# Editing a minibinder against the ribosomal silencing factor RsfS

Target, RsfS from Alphaproteobacteria: MSINTEGRKADTPGQSPVESSQPGHASTEALEELIVAALEDDKAEDIVAIDLSGKSSVTDTMIIASGRSNRHVGAIADHVIRKLKEEGHGSAKVEGLKTCDWVLIDAGDVVVHLFRPEVRDFYDLEKMWSVSPDSLS

Starting binder, 76 residues: MKEVFEKYFKEFKNAKTLIDKLKAIVEAINYFIDNPDSKKYLKDFYLKVKKEAKKLTGMAKKIVFLYLEFAKMYLN

Structure prediction before any mutation:
């Protein structure tokens, strides 16, 4: 069971079989898979990956997931960081571990957001990054 | 409306952590989404945050600019 497509596709509408001509995107796919697997191993909830290619010049993918408690959020974050280091991706930069209601992990081409569910619902980042601005007015 | 964005900019500028800076940005954008007539105040907020964000370095600069890119999409 080395491939987990369910974590990538959870609640994500609209598959697009697009030709990939971006070398960074192919590298991003492997990094994304590693992070999603770590999240699933620690039972992170509602894992969503948002493709930012074409929308952002800063990063390629935003991953969002939830933890059931502040302690669980912290444990998930620690595991992701250890897996990134173990797999040769270096030391990711991390913010938010003191409170664990919102933790950021900057893995370069992938940025991970870990939330308590109520904090996630309040800030609603999926809507902000998934929706065309033209449909808002 | 103006005073809401002035509050969020003050919160952004005074925040001691990256997470608290992002909370201010996201709350400002969410206020705009709920109050579209405030677009000119979001634009003023965006420009002020962008000016301050140029002074940041490392992860903080990267992530603040990531969120500014999304705000910019609402402003044309």
């Amino acid at each position: 069971m080395s491939i987990n497509t369910e974590g990538r596709k959870a609640d994500t509408p609209g598959q697009s079989p697009v030709e990939s001509s971006q070398p960074g995107h192919a590298s991003t796919e492997a990094l994304e898979e590693l992070i999603v697997a770590a999240l699933e191993d620690d039972k992170a909830e509602d894992i969503v990956a948002i493709d930012l290619s074409g929308k952002s010049s800063v990063t390629d993918t935003m991953i969002i997931a939830s933890g059931r408690s502040n302690r669980h959020v912290g444990a998930i974050a620690d595991h992701v960081i250890r897996k990134l280091k173990e797999e040769g991706h270096g030391s990711a930069k991390v913010e938010g571990l003191k409170t664990c209601d919102w933790v950021l992990i900057d893995a370069g081409d992938v940025v991970v957001h870990l939330f308590r569910p109520e904090v996630r619902d309040f800030y609603d980042l999926e809507k902000m990054w998934s929706v065309s601005p033209d449909s808002l007015s | 409306m103006k005073e809401v964005f002035e509050k969020y900019f003050k919160e952004f500028k005074n925040a001691k952590t990256l997470i608290d800076k992002l909370k201010a940005i996201v709350e400002a954008i969410n206020y705009f989404i709920d109050n579209p007539d405030s677009k000119k105040y979001l634009k003023d907020f965006y420009l002020k945050v962008k000016k301050e964000a140029k002074k940041l370095t490392g992860m903080a600069k990267k992530i603040v600019f990531l969120y500014l890119e999304f705000a910019k999409m609402y402003l044309n």

The site on RsfS combined strands carrying E95, W102, L104 and D106, a largely hydrophobic helical stretch around Y123, M128 and W129, and a loop containing S56, S57 and V58. The binder met it with helices 2 and 4. All structures and effects on binding described here were computed, and none was tested experimentally.

Each trial edited the parent, the best design up to that point. Edited positions always belong to the binder.

## Trial 1: I19V, V26F and K62L

Together, I19V, V26F and K62L were predicted to destabilize the complex greatly. In helix 2, the shorter V19 lost target L104, while F26 added target W102 to the valine's contacts. In helix 4, K62 had formed a salt bridge with target D106 and a hydrogen bond to the G108 backbone. Leucine can make neither, and it only grazed V58. That loss may have mattered, but the edits were not separated.

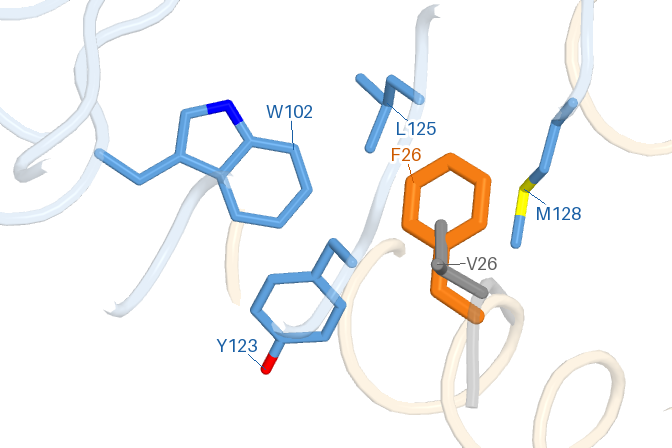
V26F beside target W102, Y123, L125 and M128, with the old side chain gray, the new one orange and target residues blue. Dashes in these pictures mark polar contacts in a single prediction; the text goes by what most predictions agree on, which may be fewer bonds.

## Trial 2: M73L

M73L was expected to leave affinity essentially unchanged. Both hydrophobic side chains merely brushed target P133 from helix 4, so there was apparently little to gain or lose.

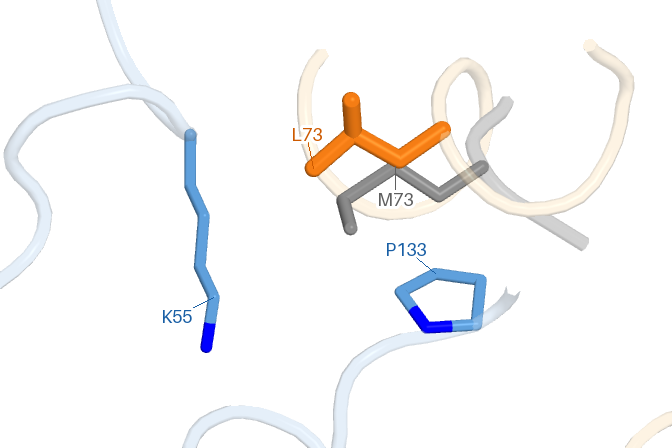
M73L with target K55 and P133.

## Trial 3: L22Y

The predicted effect of L22Y was neutral. In helix 2, leucine had rested against target W102. Tyrosine instead lay against E95 and L104 and hydrogen-bonded to E95. The new contacts may simply have compensated for the old one, and the starting design remained the parent.

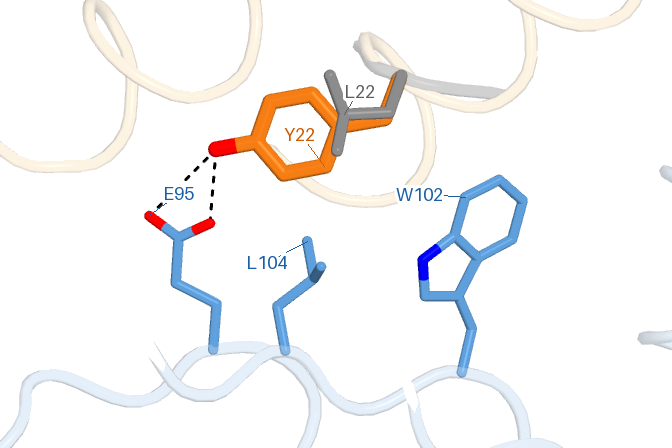
L22Y with target E95, W102 and L104.

## Trial 4: I19W

I19W was expected to give a much weaker binder. Isoleucine had fitted against target E95, W102 and L104; tryptophan kept only W102 and reached G96 and V103 instead. Further along helix 2, binder K23 and E27 lost contacts, while N30 and D34 gained target K127. This suggested that the large ring disturbed how the helix sat.

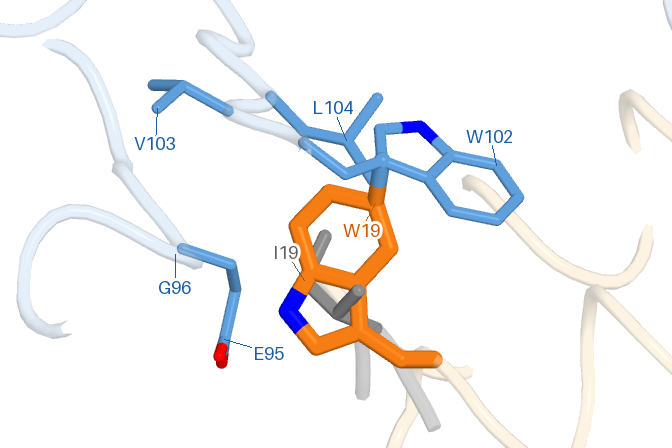
I19W with target E95, G96, W102, V103 and L104.

## Trial 5: K23W

K23W was predicted to weaken binding. Tryptophan preserved this helix 2 position's packing against target W102 and Y123, but gave up the salt bridge to D101. The lost charge or the bulk of a rigid ring could have been responsible.

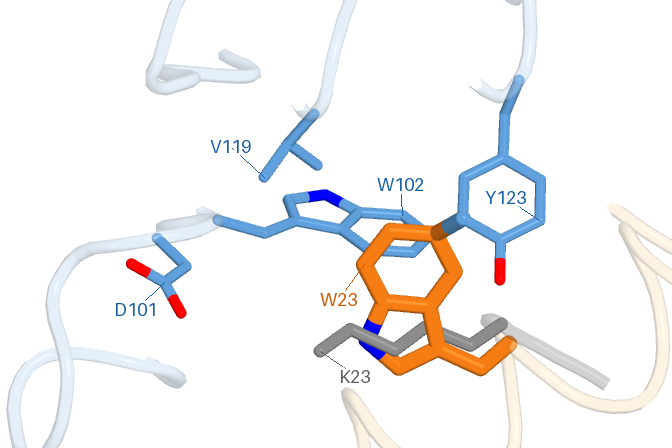
K23W with target D101, W102, V119 and Y123.

## Trial 6: L18I, L66A and E69Q

For L18I, L66A and E69Q combined, the predicted effect was negative. In helix 2, I18 added target L104 and a backbone hydrogen bond to E95. In helix 4, A66 was too short to maintain leucine's packing on target V58, T59 and W129. The uncharged Q69 still hydrogen-bonded to S57, but no longer to S56. Either helix 4 edit might have contributed to the decline.

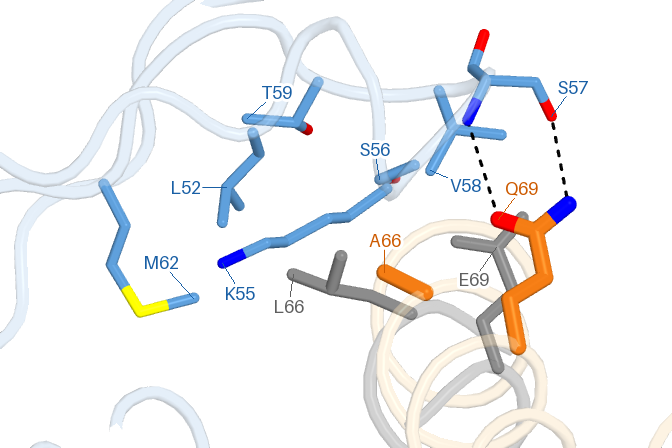
E69Q and L66A with the target loop from K55 to T59, plus L52 and M62.

## Trial 7: P36K, K62R and F70Y

Affinity was expected to stay about level with P36K, K62R and F70Y. Loop position 36 had no lasting target contact before or after. R62 preserved the positive charge and the links to target D106 and G108, while Y70 kept its ring against M128 and W129 and added a hydrogen bond to the M128 backbone.

The binder shifted, and its K23 lost the bridge to target D101. That bridge therefore seemed dispensable, at least in this setting.

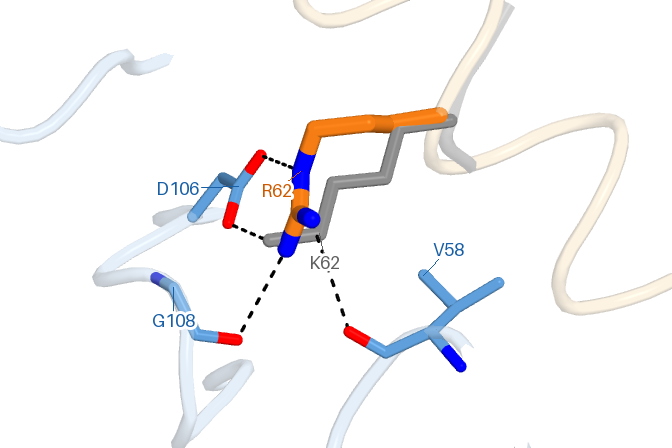
K62R with target V58, D106 and G108.

## Trial 8: L66T

L66T made no appreciable difference to the predicted stability of the complex. The smaller, more polar threonine kept target W129 but lost V58 and T59. Meanwhile, binder F32 gained target L136 and binder I33 gained M128 and V131, possibly offsetting the loss.

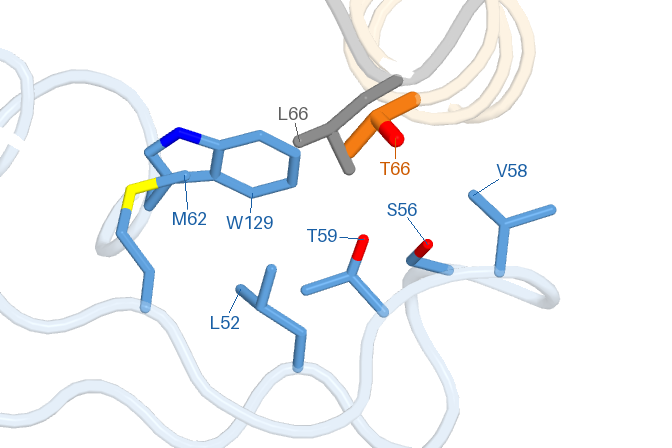
L66T with target L52, S56, V58, T59, M62 and W129.

## Trial 9: I29F

I29F was predicted to strengthen binding, and this design became the parent. Both residues packed from helix 2 against target M128, but an aromatic face may suit methionine's polarizable side chain better. Binder F32 and I33 also gained the contacts seen with L66T. Since those had brought no net benefit there, they were not a complete explanation.

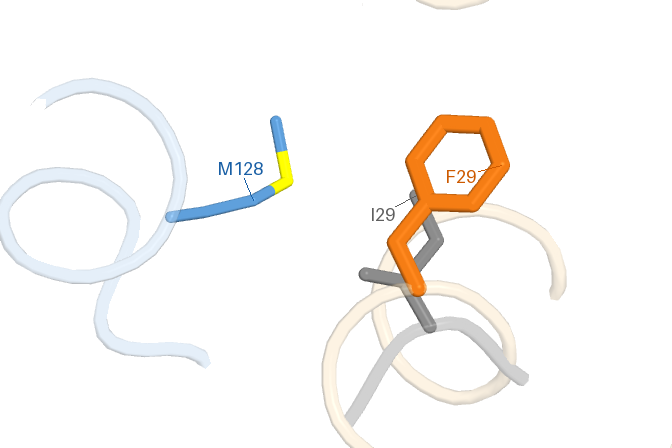
I29F with target M128.

## Trial 10: E69A

E69A was expected to reduce affinity. From helix 4, glutamate had hydrogen-bonded to target S56 and S57, including the S57 backbone, whereas alanine made no stable contact. A carboxylate is a good acceptor for serine hydroxyls and backbone amides, and this single edit suggested that it anchored the loop.

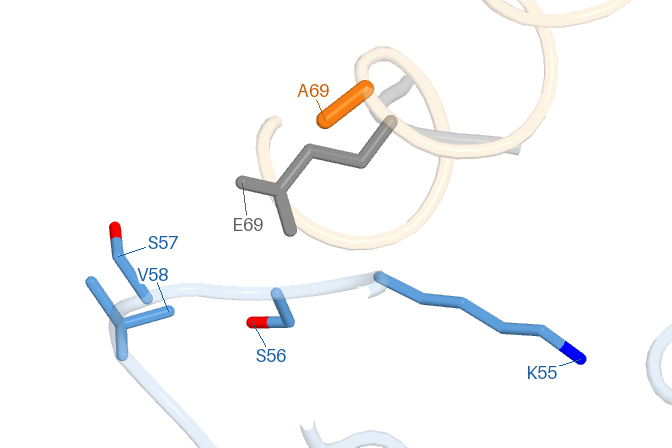
E69A with target K55, S56, S57 and V58.

## Trial 11: E27M, N30Q and Y74V

E27M, N30Q and Y74V were jointly predicted to stabilize the complex, and all three were carried forward alongside I29F. In helix 2, M27 offered target F122 and Y123 a nonpolar partner in place of a charged one. The longer Q30 hydrogen-bonded to the backbone of D124 as well as Y123.

In helix 4, V74 kept target L136 but gave up tyrosine's contacts with V131, S132 and P133. Binder F70 and M73 picked up V131 and P133, perhaps using the freed space. No single edit could be credited.

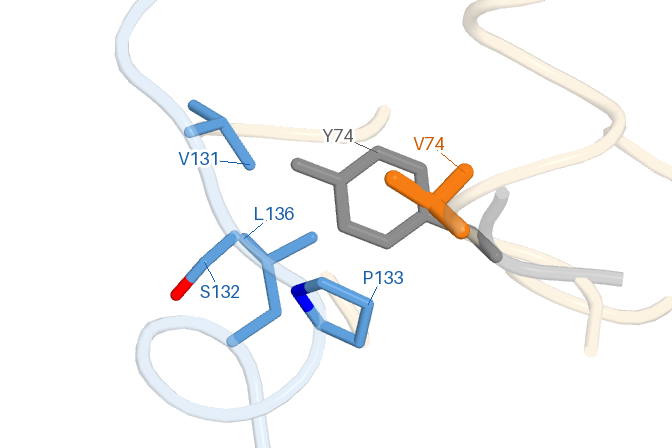
Y74V with target V131, S132, P133 and L136.

## Trial 12: L22F, F70M and M73F

The predicted effect of L22F, F70M and M73F was strongly negative. F22 kept target W102 and added H113 and L125, but M70 lost M128, and F73 moved from P133 to K55. Helix 2 also lost contacts with target D124, K127 and M128. The redistributed bulk may have spoiled the fit against the target's helical stretch, although the individual contributions were unresolved.

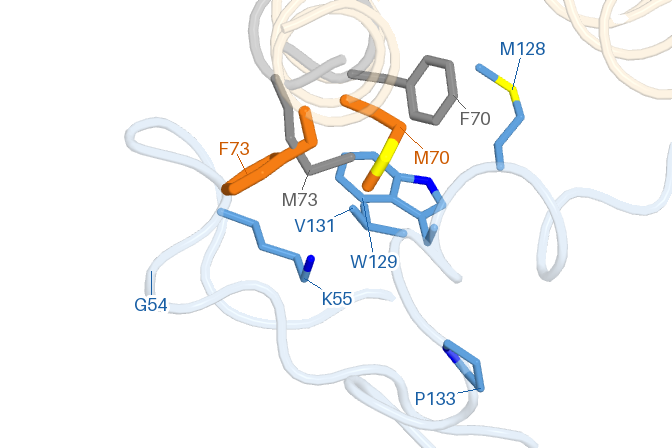
F70M and M73F with target G54, K55, M128, W129, V131 and P133.

## Trial 13: D34E

With D34E, the design was expected to bind about as well as the parent. Either acid formed a salt bridge from helix 2 to target K127, whose flexible side chain probably accommodated the difference in length.

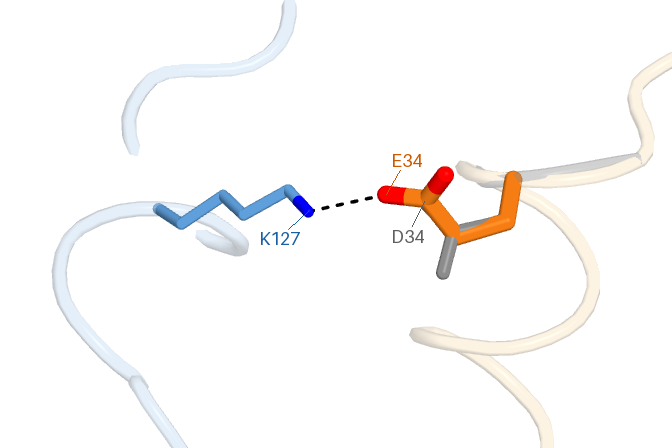
D34E with target K127.

## Trial 14: L66F, E69K and F70L

L66F, E69K and F70L, all in helix 4, were predicted to weaken binding sharply. F66 exchanged target V58 for L52 and M62. K69 could not accept the serine loop's hydrogen bonds and scarcely reached S56. L70 kept W129 but lost M128 and V131. Losing the glutamate was a plausible cause, given E69A, and the smaller residue at 70 may have added to the cost.

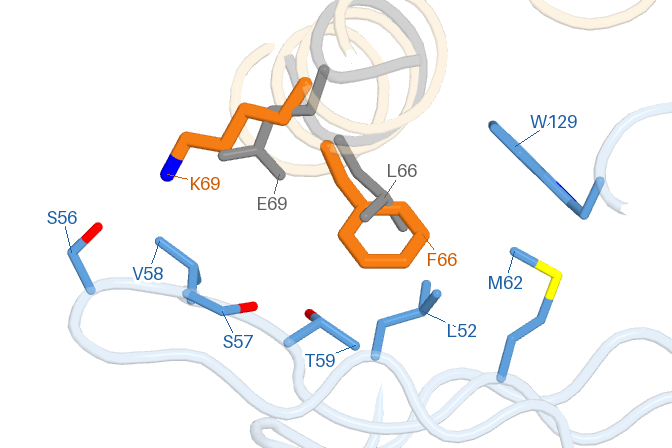
L66F and E69K with target L52, S56, S57, V58, T59, M62 and W129.

## Trial 15: I19S, M59L and E69K

A large reduction in affinity was expected from I19S, M59L and E69K. The small, polar S19 retained target W102 but lost E95. In helix 4, L59 kept most of methionine's contacts along the strands but lost L104. K69 again made no hydrogen bonds to the serine loop. All three edits removed contacts, so the cost could not be apportioned.

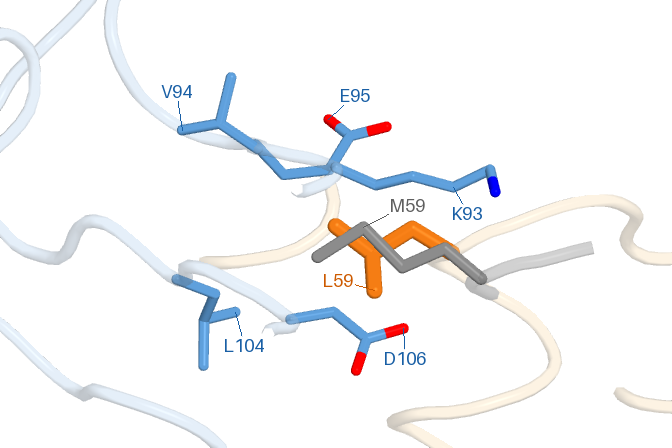
M59L with target K93, V94, E95, L104 and D106.

## Trial 16: Y67N

Y67N was predicted to leave binding about unchanged. Tyrosine had reached from helix 4 to target M62, H113, L125, M128 and W129, with a hydrogen bond to H113. Asparagine only skimmed M128 and W129. The contacts did not explain this tolerance, and the parent kept Y67.

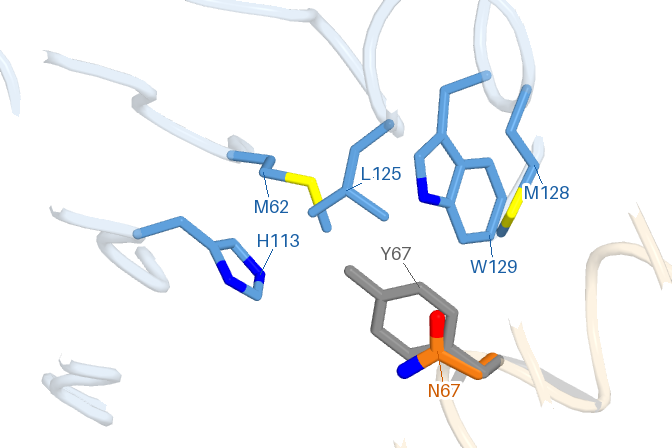
Y67N with target M62, H113, L125, M128 and W129.

## The final design

The best design came from trial 11. It carried E27M, I29F, N30Q and Y74V, had a confidently modelled interface, and was expected to be a far stronger binder than the starting design.

Final binder: MKEVFEKYFKEFKNAKTLIDKLKAIVMAFQYFIDNPDSKKYLKDFYLKVKKEAKKLTGMAKKIVFLYLEFAKMVLN

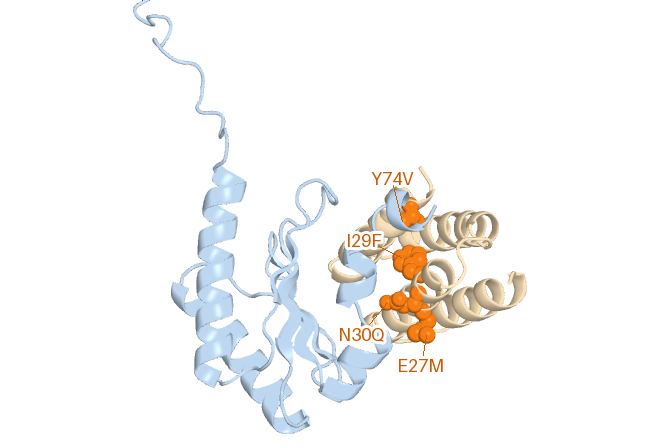
The final complex, with the target pale blue, the binder pale orange and the changed side chains as orange spheres.

## What RsfS wants from a binder

The predictions favored hydrophobic packing bordered by specific polar contacts. Single edits supported phenylalanine at binder position 29 against target M128, glutamate at 69 against S56 and S57, isoleucine over tryptophan at 19, and lysine over tryptophan at 23.

Combined edits gave less certain support to M27 against target F122 and Y123, Q30 against the target backbone, and a compact V74 against L136. They also favored keeping a positive charge at 62 near target D106 and an aromatic ring at 70 against M128 and W129. Binder V26, M59 and I63 supplied further nonpolar packing, though none was changed alone. Positions 22, 34, 66, 67 and 73 each tolerated a substitution.

The changes to avoid, according to the predictions, were placing tryptophan at 19 or 23 beside target W102 and removing the glutamate that held the serine loop.